# Swapping residues in a nanobody against a TusA family sulfurtransferase

The target was a bacterial sulfurtransferase of the TusA family.

Target sequence: MSELPDAHVEWDAGRLGCGEVLVMLRSRMRRLAGGQVLKVTVRDLGAPEEMPAWCRMTRRRLLRADHPDYWIEQRQEP

Starting nanobody, numbered sequentially rather than by an antibody scheme: QVQLQESGGGLVQPGGSLRLSCAASGTSLRGNTVGWYRQAPGKERELVASILGYDLTEYAESVEGRFTISRDNVKNTLYLQMNSLKPEDTAMYYCRDFNRKSWGQGTQVTVSS

Co-folded model of the target and the binder:
Amino acid sequence: MSELPDAHVEWDAGRLGCGEVLVMLRSRMRRLAGGQVLKVTVRDLGAPEEMPAWCRMTRRRLLRADHPDYWIEQRQEP
Amino acid sequence: QVQLQESGGGLVQPGGSLRLSCAASGTSLRGNTVGWYRQAPGKERELVASILGYDLTEYAESVEGRFTISRDNVKNTLYLQMNSLKPEDTAMYYCRDFNRKSWGQGTQVTVSS
Repeated sequence: MSELPDAHVEWDAGRLGCGEVLVMLRSRMRRLAGGQVLKVTVRDLGAPEEMPAWCRMTRRRLLRADHPDYWIEQRQEP
Repeated sequence: QVQLQESGGGLVQPGGSLRLSCAASGTSLRGNTVGWYRQAPGKERELVASILGYDLTEYAESVEGRFTISRDNVKNTLYLQMNSLKPEDTAMYYCRDFNRKSWGQGTQVTVSS
């Protein structure tokens, strides 16, 4: 049984580092309705620490973290 | 090569204020994504404030309205102004440059009556 989250939008951030990714990620997440899911691919080796921390701070749920892939649910009140 | 040095921690009473500083060398903080983490004993580090790129600030709900992150590009220094401090703010505070994946050594903040 696969319980992978469905993604409403997918984004491959290429080789961008987390500093640049977070700027773009904030913008992309704000375009999603509450409950919609973005799958982002972040290859920066800092991502396993930094992506969950940002999600927690901004109250966006990290549904799955499987580096380099991250599934992030937009909060109900963006 | 990149060095981040935190300072400004200390012991304060509830309701007090502190200003943390993070002096950077070996990198310019201008335009970088930077932030402050904290770690209380037995807990994971949590990101409490960040500047995304040039001027977009974000805060954890637990500190919003009480903490202010800022950056002085001339002094190449990141700040965290902490007001209305509570015992639950007690932690080691670290600055982070996300573009350079650098950590500082931390500065202790203790809020106790």

All structures here were computed, and each outcome reflects a prediction about the interface, not a measured affinity.

## Leu52Val

The first design, Leu52Val, came out far behind the starting sequence in the prediction. Leu52, in the nanobody's CDR2 loop, had packed against Leu22 and Arg26 on a target helix. Valine kept the Arg26 contact but touched Val23 instead of Leu22, while the binder's Phe98 gained a backbone-to-backbone hydrogen bond with target Gly19. Valine is shorter and branches closer to the backbone, so it probably filled this spot less well. The starting sequence remained the parent sequence, the one on which further swaps were made.

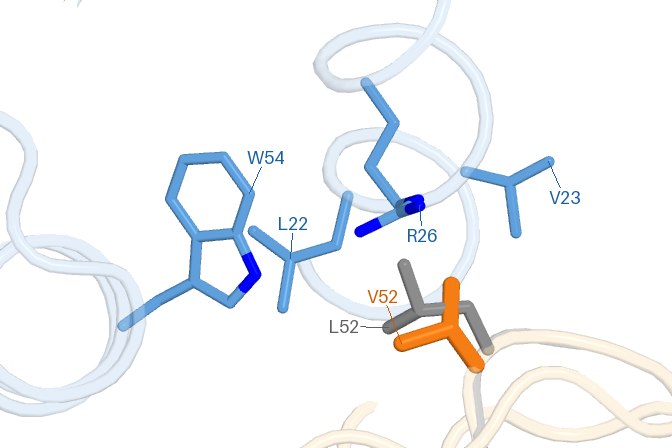
Leu52Val near target Leu22, Val23, Arg26 and Trp54, with the old side chain in gray, the new one in orange and target residues in blue. Throughout, dashed lines are the polar contacts of just the one model drawn; the description keeps to bonds found in a majority of the models.

## Leu52Val and Glu58Val

Combining Leu52Val with Glu58Val also put the design far behind the parent sequence. Glu58, in CDR2, had formed a salt bridge with target Arg26 and a hydrogen bond with target Trp54, and valine's side chain can do neither. The prediction gave no reliable binding position, so there were no new contacts to read. Since Leu52Val had been costly alone, the share due to Glu58Val was unclear.

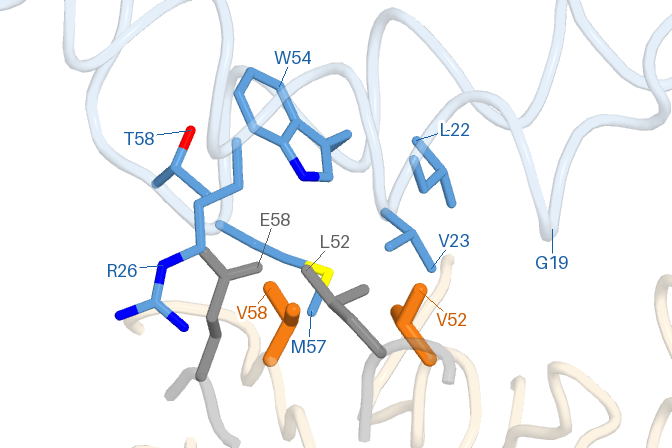
Leu52Val and Glu58Val, with target residues including Leu22, Arg26 and Trp54.

## Leu52Gly and Glu58Tyr

With Leu52Gly and Glu58Tyr, the prediction fell far behind the parent sequence, and the nanobody's placement was again uncertain. Glycine left no side chain to rest on target Leu22 and Arg26. Tyrosine can form hydrogen bonds, but it is bulky and lacks the negative charge that had paired with Arg26. Either change could have undermined this patch.

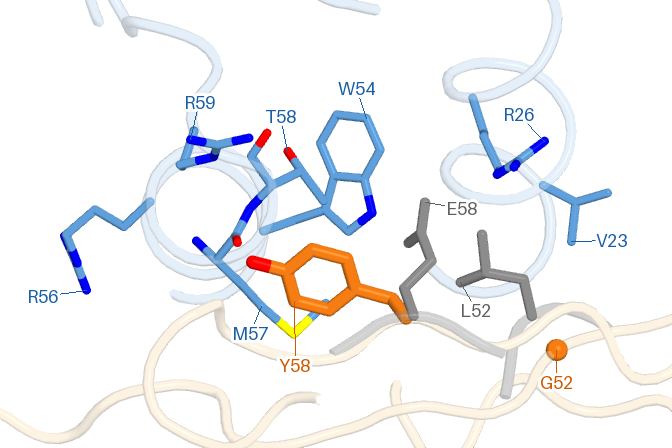
Leu52Gly and Glu58Tyr overlaid on the parent sequence's pose, near target Val23, Arg26 and Trp54.

## Ser50Pro, Tyr59Phe and Arg96Lys

The design carrying Ser50Pro, Tyr59Phe and Arg96Lys came out behind the parent sequence. In CDR2, proline packed against target Met57, which serine had only grazed, and Phe59 stayed as marginal to Met57 as tyrosine had been. In CDR3, lysine kept arginine's salt bridge to target Glu50 and added packing there.

Elsewhere, binder Glu44 paired with target Arg56, and binder Leu52 and Glu58 reached target Val23 and Met57, respectively. Binder Leu56 lost its packing on target Arg26. These mostly added contacts did not explain the setback. Proline restricts the backbone and removes its hydrogen-bond donor, which may have mattered, but it was not tested alone.

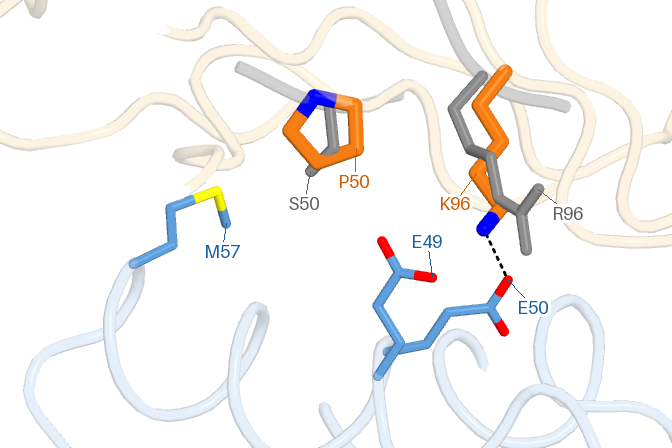
Ser50Pro and Arg96Lys beside target Glu49, Glu50 and Met57.

## Arg96Lys

On its own, Arg96Lys came out ahead in the prediction and became the parent sequence. Both side chains made a salt bridge with target Glu50, but lysine also packed against it. Its slim, flexible chain may have fitted beside this acidic residue more easily than arginine's broad, flat tip. The result also suggested that the previous design had been held back by Ser50Pro, Tyr59Phe or their combination.

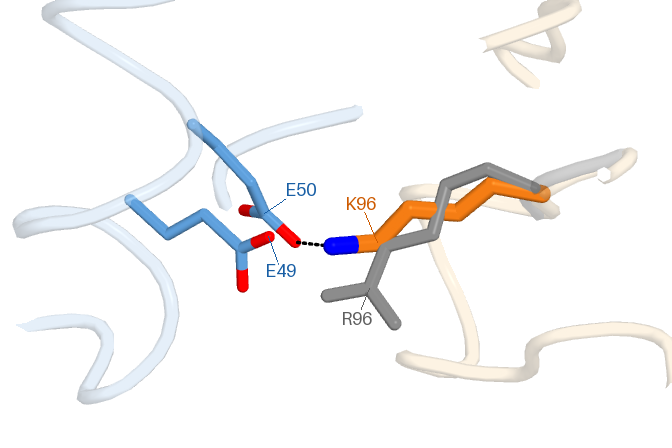
Arg96Lys next to target Glu49 and Glu50.

## Ser50Gly and Leu56Thr

Ser50Gly with Leu56Thr finished about level with the parent sequence and was not kept. Glycine, like serine, hardly met target Met57. Threonine at CDR2 position 56 packed on target Arg26, which leucine only brushed in this parent sequence.

The binder's Tyr37 gained packing and a hydrogen bond with target Glu49, and its Lys96 gained a salt bridge to the same residue. However, binder Glu58 lost its hydrogen bond to target Trp54, and binder Lys101 stopped packing on target Asp44. The gains and losses may have cancelled.

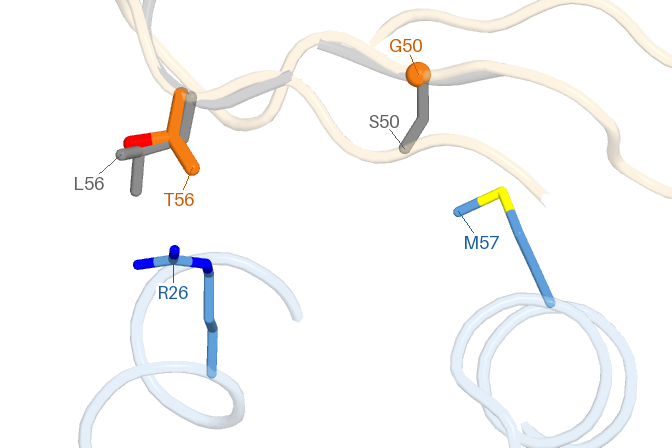
Ser50Gly and Leu56Thr with target Arg26 and Met57.

## Lys96His, Asn99Arg and Lys101Ser

The CDR3 swaps Lys96His, Asn99Arg and Lys101Ser left the design far behind in the prediction, with no dependable arrangement on the target. In the parent sequence, Lys96 had paired with target Glu50, and Asn99 had rested on target Gly19. Lys101 had packed on target Asp44 and Gly46 and formed a salt bridge with Asp44.

Histidine is mostly uncharged at neutral pH and serine is short and neutral, so both salt bridges were probably forfeited. Arginine added a positive charge at another site, where it may also have been too bulky. The separate effects could not be told apart.

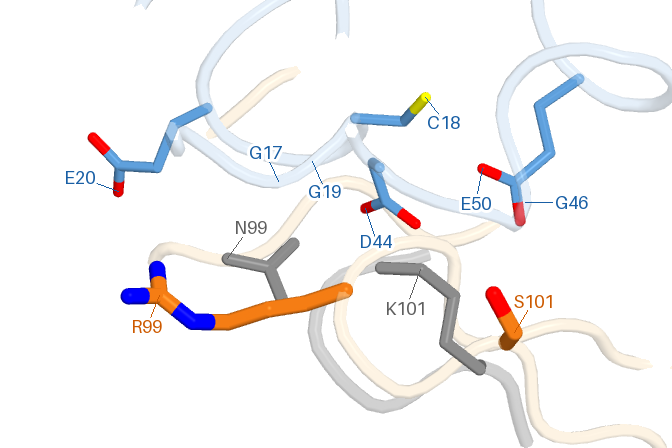
Asn99Arg and Lys101Ser superimposed on the parent sequence's pose, near target Gly19, Asp44, Gly46 and Glu50.

## Leu52Trp, Glu58Arg and Lys96Arg

Leu52Trp, Glu58Arg and Lys96Arg together came out far behind the parent sequence, and the model could not place the binder with confidence. Tryptophan brought a large ring to where leucine had fitted against target Leu22, Val23 and Arg26. Glu58Arg reversed the charge facing Arg26, likely turning attraction into repulsion. Lys96Arg undid the earlier gain at target Glu50. All three were plausible contributors.

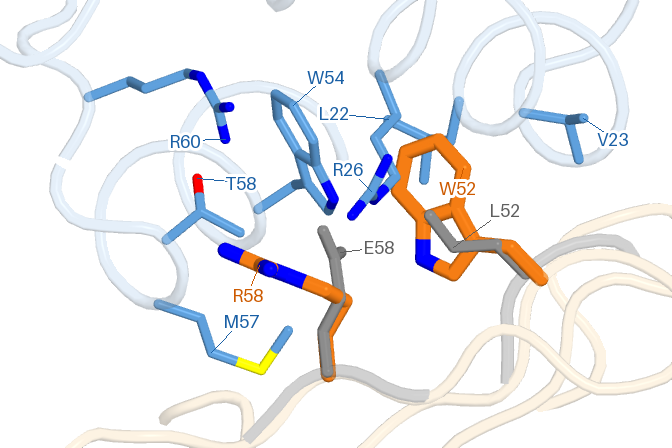
Leu52Trp and Glu58Arg laid over the parent sequence's pose, with target Leu22, Val23, Arg26 and Trp54.

## Thr33Ile, Leu52Thr and Glu58Arg

The prediction placed Thr33Ile, Leu52Thr and Glu58Arg far behind the parent sequence, without a trustworthy binding position. Thr33, in CDR1, had packed on target Gly19 and hydrogen-bonded to its backbone. A glycine leaves a helix backbone accessible to a small polar group, but isoleucine has no hydroxyl to offer. Meanwhile, position 52 became shorter and more polar, and position 58 again carried the same charge as target Arg26. No single swap could be blamed.

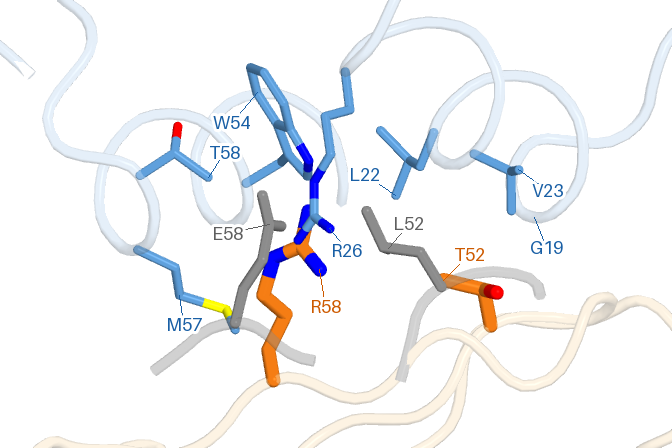
Leu52Thr and Glu58Arg among target residues including Leu22, Val23, Arg26 and Trp54.

## Thr33Gln, Gly53Leu and Glu58Trp

A design with Thr33Gln, Gly53Leu and Glu58Trp came out far behind as well, and its position on the target was unresolved. Glutamine can hydrogen-bond, but may have been too long to reproduce threonine's contact with target Gly19. Leucine added bulk in CDR2 where glycine had just skimmed target Val23. Tryptophan removed the charge that had paired with target Arg26. Every design altering binder Glu58 had fared badly, though always with other swaps present.

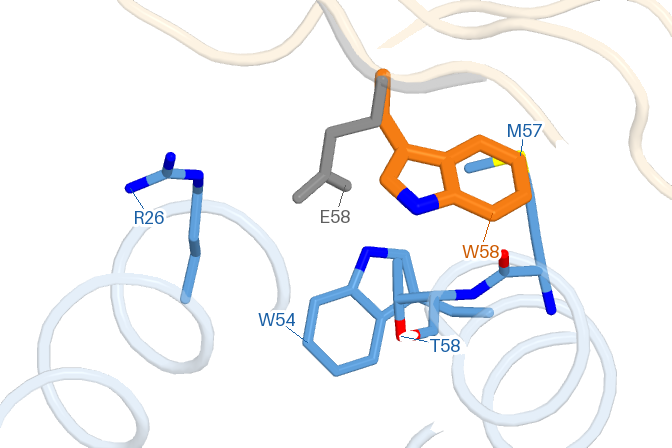
Glu58Trp overlaid on the parent sequence's pose, near target Arg26, Trp54, Met57 and Thr58.

## Ser28Thr, Asn32Ser and Lys96Arg

Ser28Thr, Asn32Ser and Lys96Arg came out behind the parent sequence in the prediction. Neither CDR1 position, 28 or 32, held a consistent target contact before or after. Arginine at 96 kept the salt bridge with target Glu50 but lost lysine's packing. This mirrored the isolated Arg96Lys result, making the reversal a likely cause, although the CDR1 swaps could have acted indirectly.

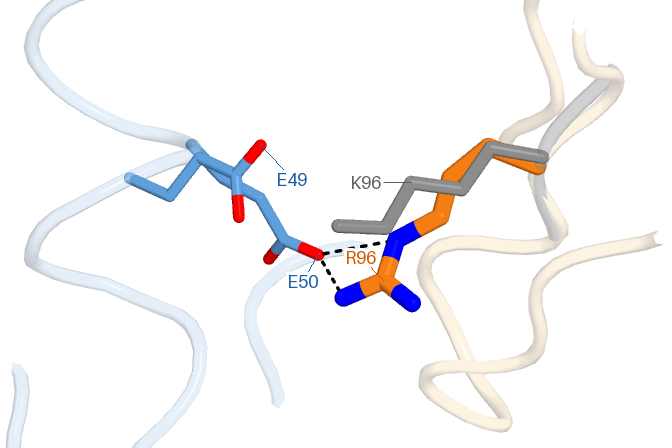
Lys96Arg beside target Glu49 and Glu50.

## Phe98His

The single CDR3 swap Phe98His fell behind the parent sequence. Phenylalanine had packed on target Leu22 and Glu50. Histidine kept both contacts and added a hydrogen bond to Glu50, while binder Glu44 gained a salt bridge with target Arg56. The contacts alone therefore did not account for the outcome. One possibility is that the larger, nonpolar ring covered Leu22 better. Burying a polar ring also means stripping away its water, a cost that a new hydrogen bond may not repay.

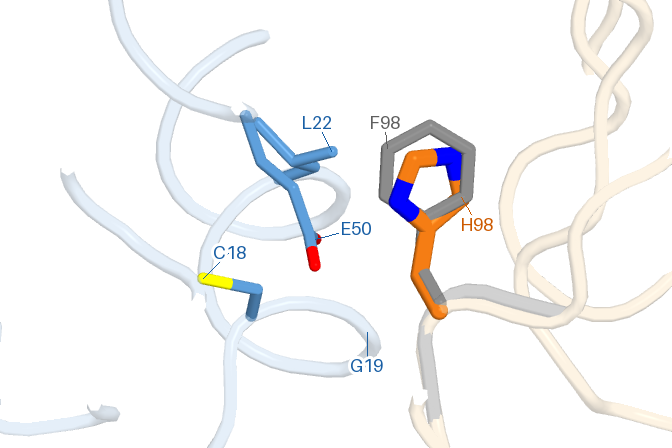
Phe98His with target Cys18, Gly19, Leu22 and Glu50.

## Ser50Thr and Leu56Ile

Ser50Thr with Leu56Ile came out ahead in the prediction, and both swaps entered the parent sequence. Glancing contacts became real packing, with Thr50 against target Met57 and Ile56 against target Arg26. Threonine adds a methyl group suited to methionine's nonpolar chain, and isoleucine can lie along the hydrocarbon part of arginine.

Neither swap was tested alone. Pro50 and Thr56 had reached the same target residues in designs that did not improve, so simply making contact was apparently not enough.

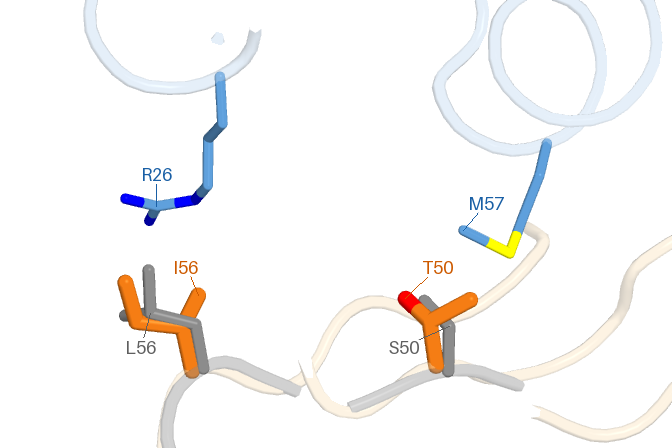
Ser50Thr and Leu56Ile against target Arg26 and Met57.

## Leu29Ile, Tyr59Leu and Arg100Asn

Leu29Ile, Tyr59Leu and Arg100Asn moved the design ahead of the parent sequence, and all three were carried forward. Positions 29 in CDR1 and 100 in CDR3 had no lasting target contact either way, and Leu59 stayed at the fringe of target Met57, like tyrosine before it.

The new contacts arose at target Glu49, which gained packing and a hydrogen bond from binder Tyr37 and a salt bridge from binder Lys96. The swaps may have subtly shifted the loops or the binder's seating. The same contacts had appeared with Ser50Gly and Leu56Thr, but this time no losses accompanied them.

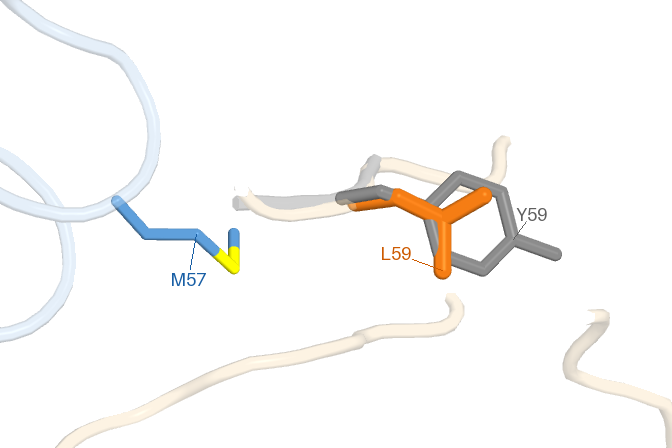
Tyr59Leu near target Met57.

## Asn32Ser and Tyr54Gly

With Asn32Ser and Tyr54Gly, the design came out far behind the parent sequence. Neither binder position touched the target consistently, before or after, yet binder Tyr37 lost its hydrogen bond and packing with target Glu49. The direct contacts offered no explanation for so large a drop. The replaced residues may have supported the shapes of CDR1 and CDR2, and glycine in particular makes a loop more flexible. Asn32Ser had also been part of an earlier design that fell behind, but was never isolated.

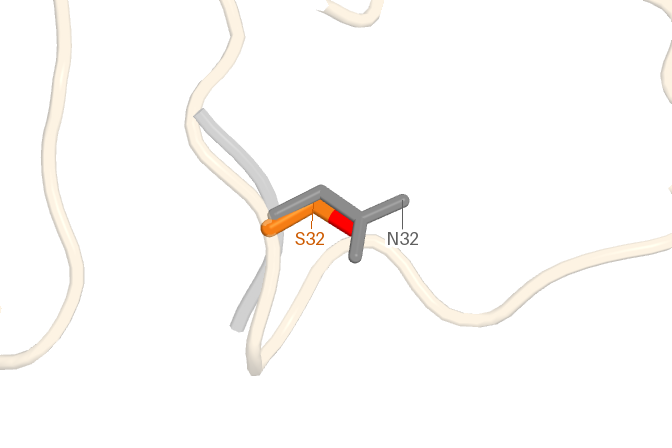
Asn32Ser, with no target residue close enough to be drawn.

## Arg30Ser and Asp55Leu

Arg30Ser and Asp55Leu came out roughly even with the parent sequence, which was retained. These CDR1 and CDR2 positions made no stable target contact with either the old or the new side chains. Removing both charges together seemed to matter little, probably because neither had a partner on the target.

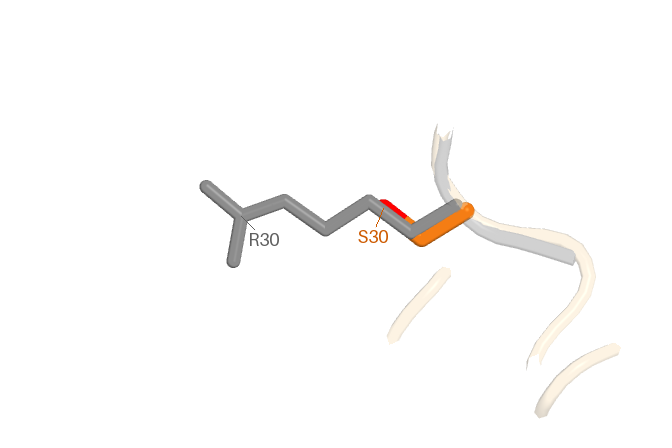
Arg30Ser, with no target residue near enough to be shown.

## The resulting nanobody

The best design overall carried Leu29Ile, Ser50Thr, Leu56Ile, Tyr59Leu, Arg96Lys and Arg100Asn. It came out far ahead of the starting sequence in the prediction, with a confidently modelled interface.

Final sequence: QVQLQESGGGLVQPGGSLRLSCAASGTSIRGNTVGWYRQAPGKERELVATILGYDITELAESVEGRFTISRDNVKNTLYLQMNSLKPEDTAMYYCKDFNNKSWGQGTQVTVSS

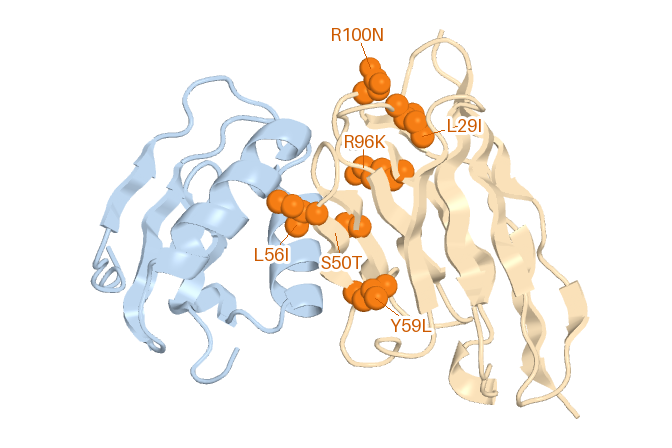
The whole final complex, with the target in pale blue, the binder in pale orange and side chains that differ from the start as orange spheres.

## What this target wants from a binder

The predictions favored positive charge facing the target's acidic patch. In the final model, binder Lys96 paired with target Glu49 and Glu50, and binder Lys101 with target Asp44 and Glu50. Lysine outperformed arginine at 96. The target's arginines took negative partners: binder Glu58 paired with Arg26 and hydrogen-bonded to Trp54, while binder Glu61 paired with Arg59.

Around these charges, the predictions favored well-fitted packing. The binder's Leu52 and Ile56 lay against target Arg26, Thr50 against target Met57, and Phe98 against target Leu22 and Glu50. Binder Thr33 supplied a small hydroxyl-bearing side chain for the backbone of target Gly19, with Asn99 packed alongside. The framework took part too, with Leu47 on target Ala53 and Met57, and Tyr37 on Ala53 and hydrogen-bonded to Glu49. Leu47, Tyr37 and Glu61 were never varied, so their roles rest on the modelled contacts alone.

The clearest swaps to avoid were valine for Leu52 and histidine for Phe98, each of which fell behind on its own. Combined swaps also argued against replacing the binder's Glu58, Thr33 or CDR3 lysines, and against changing its Asn32 and Tyr54 together. Extra contacts did not guarantee a better prediction, and residues away from the target were not always free to change.